# A minibinder against 4a-hydroxytetrahydrobiopterin dehydratase

A tryptophan sits in a loop at one end of this binding site, just beyond a β-strand that runs alongside a helix. The site belongs to 4a-hydroxytetrahydrobiopterin dehydratase from a Porticoccaceae bacterium, the target of a 73-residue minibinder. Every structure and effect on binding described here was predicted by computation, not measured.

Target sequence: MNNILNKRVSHDKNDKILLHKSELKQYFSNLPDWQIRTIDKKNTLYKSYKLNSFSHAIQFAEKINVIANKNDHHPRLIINWGKLEIYWWSHDMGGINMNDVIMAHNTDTLFKSM

Starting binder: EEEEEIEEIEELLEEIKKKVEFDVYVFPDGGIWEVVIEIDYDGKEREFTRRSKDPLKALLVLLRAVLRVLESQ

Modelled complex:
Amino acid sequence: MNNILNKRVSHDKNDKILLHKSELKQYFSNLPDWQIRTIDKKNTLYKSYKLNSFSHAIQFAEKINVIANKNDHHPRLIINWGKLEIYWWSHDMGGINMNDVIMAHNTDTLFKSM
Amino acid sequence: EEEEEIEEIEELLEEIKKKVEFDVYVFPDGGIWEVVIEIDYDGKEREFTRRSKDPLKALLVLLRAVLRVLESQ
């Protein structure tokens, strides 16, 4: 099936291989509503979460910051009324690698626990 | 305290929303946050930014600054 559930973020350069769109497809059944979007010609994993209020979006952002700091891997967040948009990508590699897939999954898990 | 900050933030967002389209960007960087508000008015993009260990406080400061600029027009 897939093996995201037991994977951890790794900062070993050998584990930070850029993933092509075809390679990413195998993970999308476990990443519902995530999309590939381009920022400055770099592919990113993107999702928009619907929330009940701006305060709930801020609370979610604070929880995301906790896991970002734990993993030393940080996303781009856009916070607006009733939603939070998130982009995961690896700045040093200029695209999407397995760390971004792992963090996208962790973000979904975090959202469901709210 | 934090609850009061959130309430003021929401009030300021409602006021600013009536005047301009805007986005809030939050960039966590190892315990420091960079908060950016971009507004688009009169066909021009304008950026307000602040770094802080407290992202809600930074956001509040920036929203007050944005509203002051908009009200001075």

In the starting model, the binder's first strand paired with the target's strand from Arg76 to Asn80. Its first helix reached the target's Phe54, Ser55 and Trp81, and its second helix touched Ile58. Each design was made from the best design so far and compared with it.

## The first strand and its adjoining loop

With P28L, the binder was predicted to bind far better. Binder Pro28 had rested against the target's His74 and Pro75, whereas leucine contacted Asn65 and Leu77 and formed a backbone hydrogen bond with Leu77. Proline lacks an amide hydrogen, so replacing it plausibly allowed the strand pairing to extend here. The binder also shifted, bringing its Phe22 and Asp23 into contact with the target's Trp81. The edit was kept.

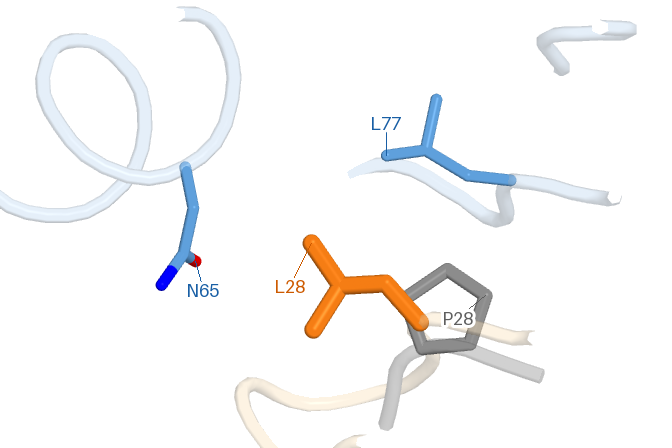
P28L near target Asn65 and Leu77, with the old binder laid onto the new pose; the old side chain is gray, the new one orange and the target's residues blue. Only one of the repeated predictions is pictured each time, with dashes for its possible hydrogen bonds; the description keeps to bonds found in a majority of the models.

D23E ranked worse and was dropped. Binder Asp23 had hydrogen-bonded to the target's Asn80 and Trp81, but glutamate only grazed Trp81. The charge was unchanged, which suggests that the extra methylene carried the carboxylate out of position.

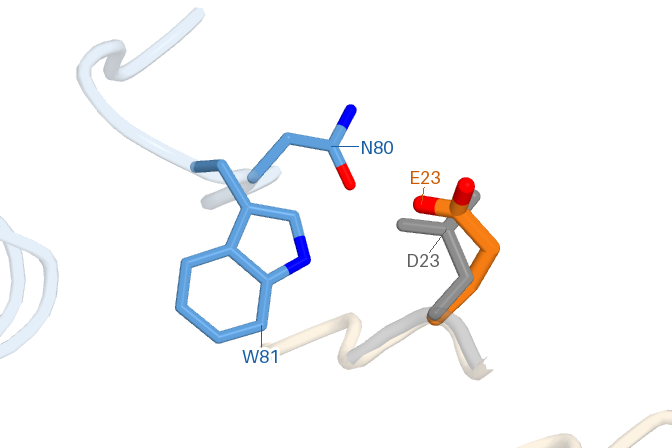
D23E beside target Asn80 and Trp81.

The modelled interaction became far weaker with Y25G, which was not kept. Binder Tyr25 had lain against the target's Asn80, while glycine hardly reached Ile79 or Asn80. The hydrogen bonds from binder Asp23 and the backbone of Val24 also disappeared. Besides removing the ring, glycine may have loosened the strand that held these neighbours in place.

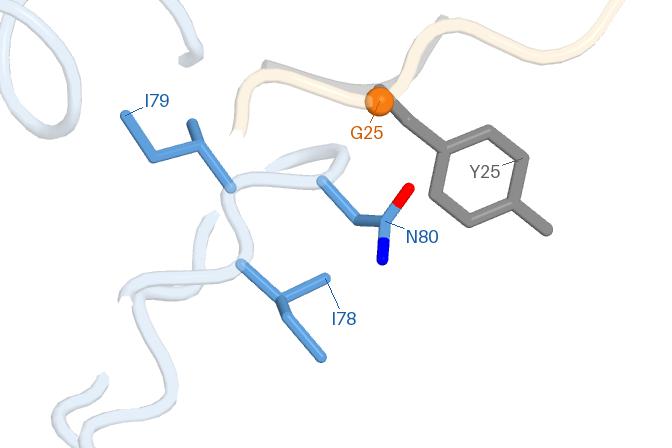
Y25G with target Ile78, Ile79 and Asn80.

F22V was predicted to bind far worse and was discarded. Binder Phe22 had leaned on the target's Trp81, and valine, probably too short to reach it, made no lasting contact with the target. Binder Asp23 also lost its bond to Asn80, and Leu13 its contact with Phe54.

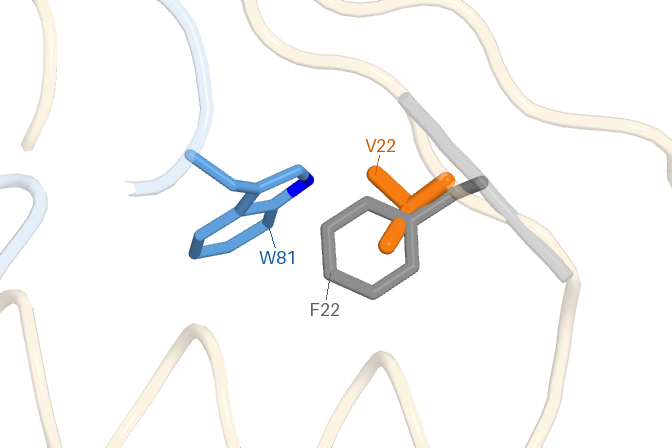
F22V next to target Trp81.

G30S left the ranking about the same and was not carried forward. Glycine and serine both just brushed the target's Pro75, so this binder loop position seemed to contribute little with either residue.

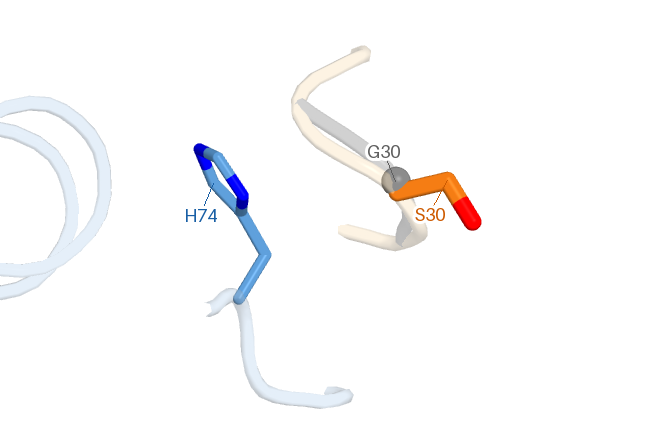
G30S near target His74.

F22Y ranked far worse, and phenylalanine stayed. Tyrosine kept only a faint contact with the target's Trp81, and binder Asp23 and Val24 lost their contacts with that residue. The added hydroxyl may have been hard to accommodate where a plain ring had fitted.

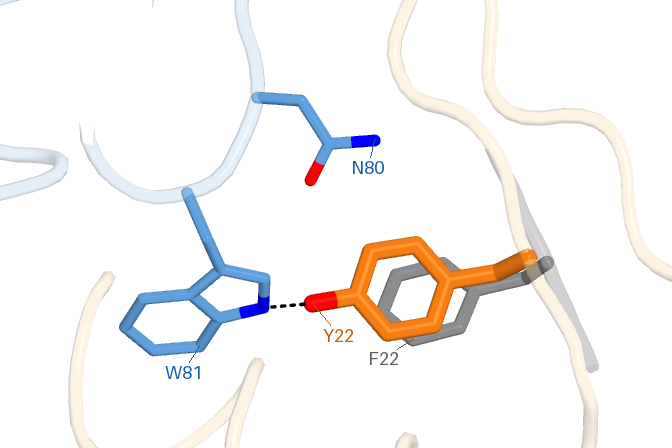
F22Y near target Asn80 and Trp81, with the old binder laid onto the new pose.

## The target's helix and the facing strand

L56K strengthened the modelled interaction and became the best design so far. Leucine, in the binder's second helix, had contacted the target's Ile58. Lysine preserved that contact and added a salt bridge to Glu62. Its long hydrocarbon stem and charged tip probably suited a spot where a nonpolar residue neighbours an acidic one.

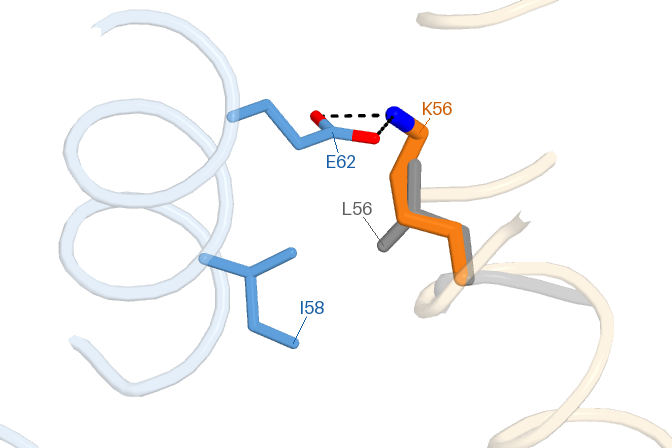
L56K with target Ile58 and Glu62.

A design combining D23Q and L28E was predicted to bind far worse, and neither edit was retained. Binder Gln23 merely skimmed the target's Ile78 and Asn80, without aspartate's hydrogen bonds. Binder Glu28 hydrogen-bonded to Asn65 but gave up leucine's side-chain and backbone contacts with Leu77, and the binder shifted. Either edit could have caused the decline.

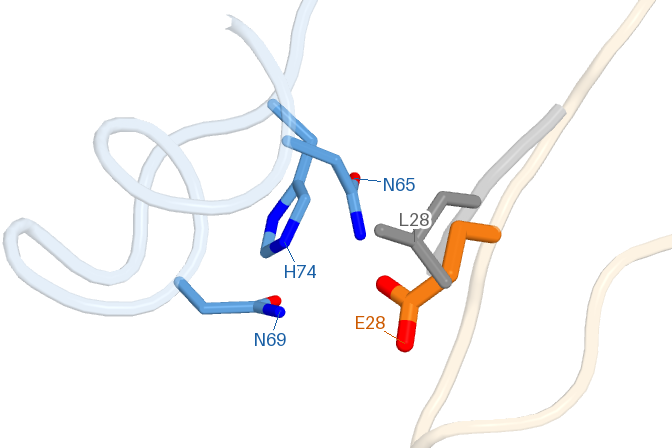
L28E with target Asn65, Asn69 and His74, the old binder being laid onto the new pose.

I6L ranked better and was carried forward. Like isoleucine, leucine in the binder's first helix lay against the target's Ser55 and Gln59, but its backbone also formed a hydrogen bond to Ser55. Leucine generally suits helices better than β-branched isoleucine and may have let this one settle more closely.

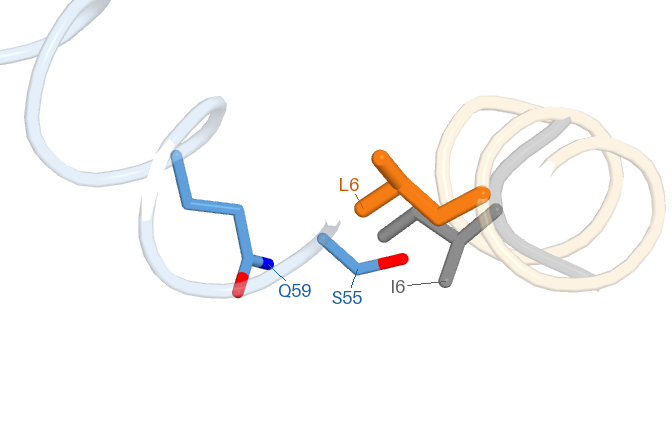
I6L beside target Ser55 and Gln59.

L28F made the modelled interaction far weaker, so leucine remained. The ring touched the target's Asn65 and His74, but both the side-chain contact and the backbone bond with Leu77 were lost. Farther along the strand, binder Asp23 lost its hydrogen bonds. Phenylalanine was perhaps too bulky to let the strands lie together.

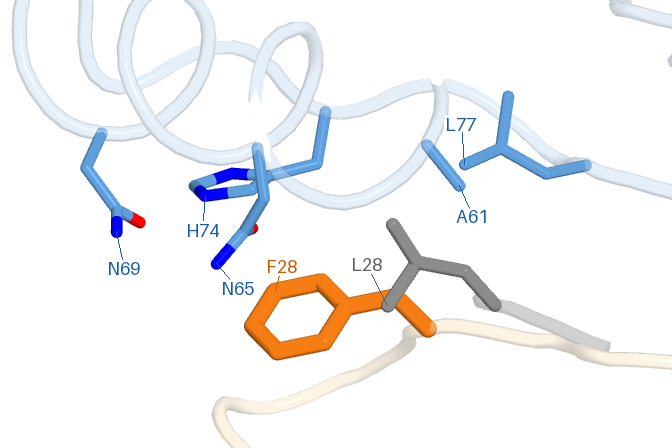
L28F among target Ala61, Asn65, Asn69, His74 and Leu77.

## Around the target's Phe54 and Trp81

Together, V24P and L59V were predicted to bind better, and both were kept. Binder Pro24 retained valine's contacts with the target's Phe54 and Trp81 and its backbone bond to Asn80, which proline can accept through its carbonyl. Binder Val59 touched Phe54 as leucine had, while binder Val26 and Pro55 gained contacts with Ile58. A stiffer strand or a closer fit could explain the gain, but neither edit was tested alone.

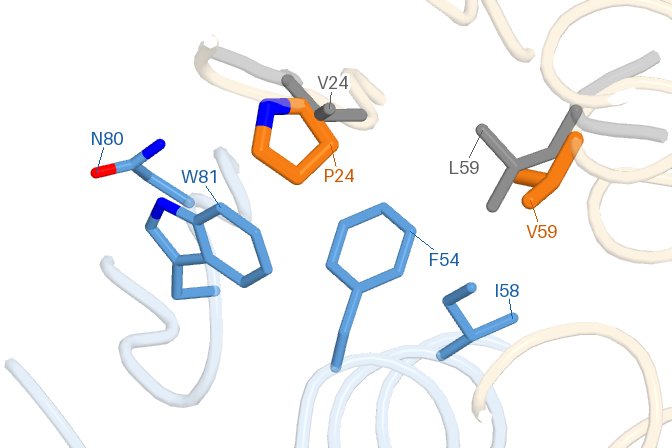
V24P and L59V with target Phe54, Ile58, Asn80 and Trp81.

F22Y, tried on this updated binder, ranked far worse and was dropped. This time tyrosine stayed against the target's Trp81, yet binder Asp23 lost its bonds to Asn80 and Trp81. Touching the tryptophan was apparently not enough, as every replacement for Phe22 had also disturbed the neighbouring aspartate.

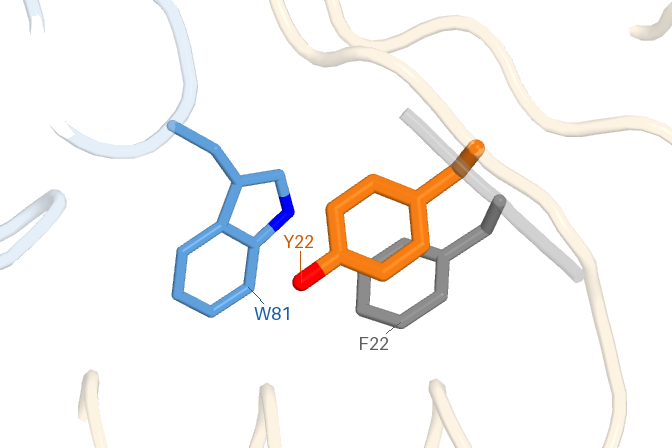
F22Y beside target Trp81.

With V59Y, predicted binding was far worse, and valine was retained. Both side chains contacted the target's Phe54, but the hydrogen bonds of binder Asp23 vanished with tyrosine present. The large ring may have crowded a space that had accepted valine and leucine, displacing the strand.

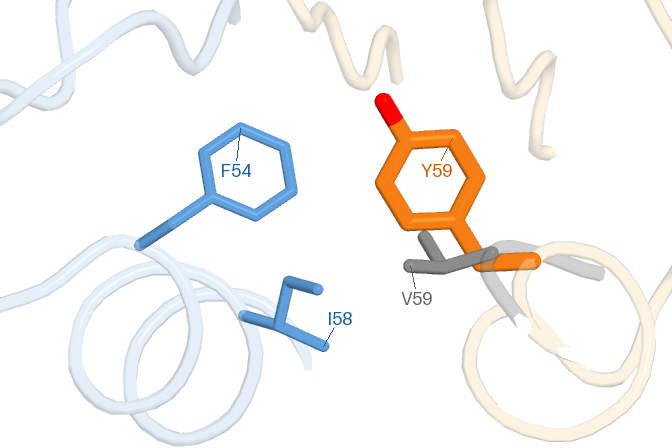
V59Y near target Phe54 and Ile58.

## The target's Ser55 and its surroundings

E10R with V26T ranked far worse and was set aside. Binder Glu10 had hydrogen-bonded to the side chain and backbone of the target's Ser55. Binder Val26 had nestled among Phe54, Ile58 and Ile79, pairing its backbone with Ile79. The edited binder could not be placed reliably, so its contacts were unknown. Losing a hydrogen-bond acceptor or putting a hydroxyl in a nonpolar patch could each have been responsible.

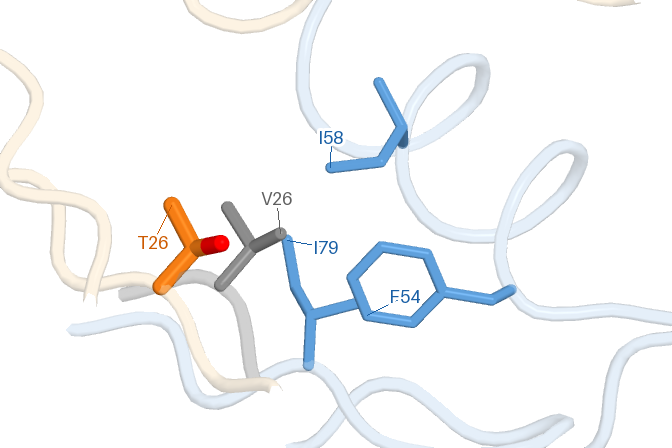
V26T with target Phe54, Ile58 and Ile79.

The modelled interaction was far weaker with E10I, and the edit was not kept. Isoleucine still touched the target's Ser55 but could not reproduce glutamate's hydrogen bonds, and binder Asp23 and Asp29 lost contacts with Asn80 and Arg76, respectively. This suggested that Glu10 helped position the whole binder.

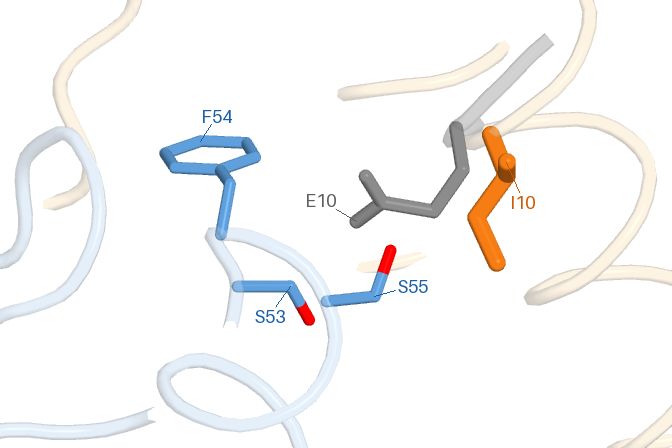
E10I beside target Ser53, Phe54 and Ser55.

E10L paired with G31E was predicted to bind far worse, leaving the best design so far unchanged. No dependable arrangement of the complex emerged. Leucine removed the carboxylate that had bonded to the target's Ser55, while glutamate added bulk and charge to a binder loop position that had only grazed Asn65 and His74. The result was consistent with a need for Glu10, although the two effects could not be separated.

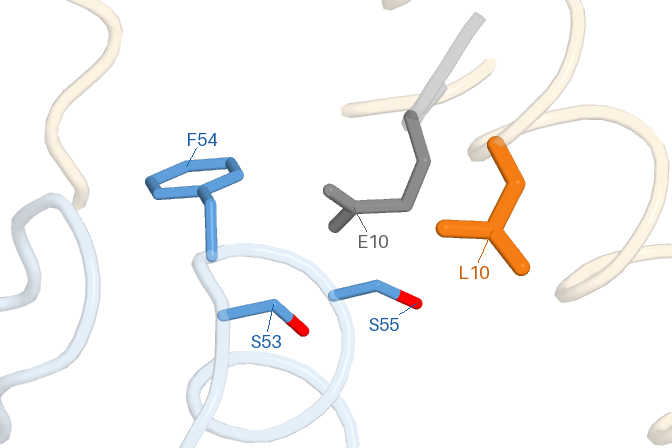
E10L beside target Ser53, Phe54 and Ser55.

## The assembled interface

The best design overall carried I6L, V24P, P28L, L56K and L59V. It ranked far better than the starting binder, and its interface was predicted with confidence.

Final binder: EEEEELEEIEELLEEIKKKVEFDPYVFLDGGIWEVVIEIDYDGKEREFTRRSKDPKKAVLVLLRAVLRVLESQ

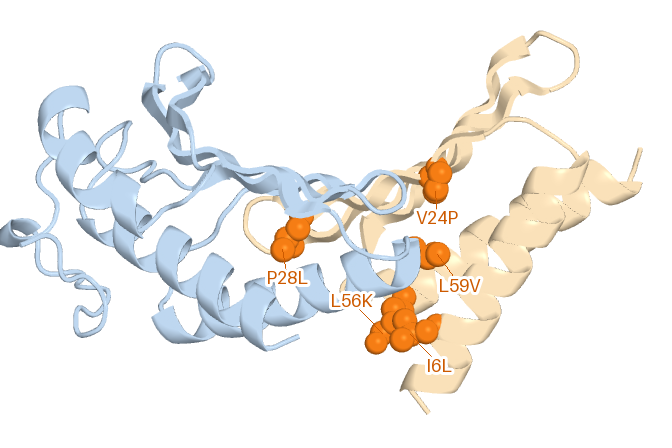
The whole final complex, with the target pale blue, the binder pale orange and the side chains that differ from the start as orange spheres.

## What the target wants from a binder

The predictions favored a binder strand paired with the target's Leu77 and Ile79. Binder position 28 did best with leucine, which combined a backbone bond with a moderately sized nonpolar side chain; proline and phenylalanine fared far worse. At the other end, the models preferred Phe22 against the target's Trp81, the short carboxylate of Asp23 bonding to Asn80 and Trp81, and Tyr25 over glycine. Many designs that ranked worse lost Asp23's bonds, even through edits some distance away.

Around the target's Phe54 and Ile58, the best model used compact nonpolar binder residues: Pro24, Val26 and Val59. Along the same target helix, the predictions favored binder Glu10 accepting hydrogen bonds from Ser55, Leu6 beside Ser55 and Gln59, and a positive Lys56 facing Glu62.

The models argued against shrinking or hydroxylating binder Phe22, lengthening Asp23, placing large rings at positions 28 or 59, and trading Glu10 for a nonpolar residue.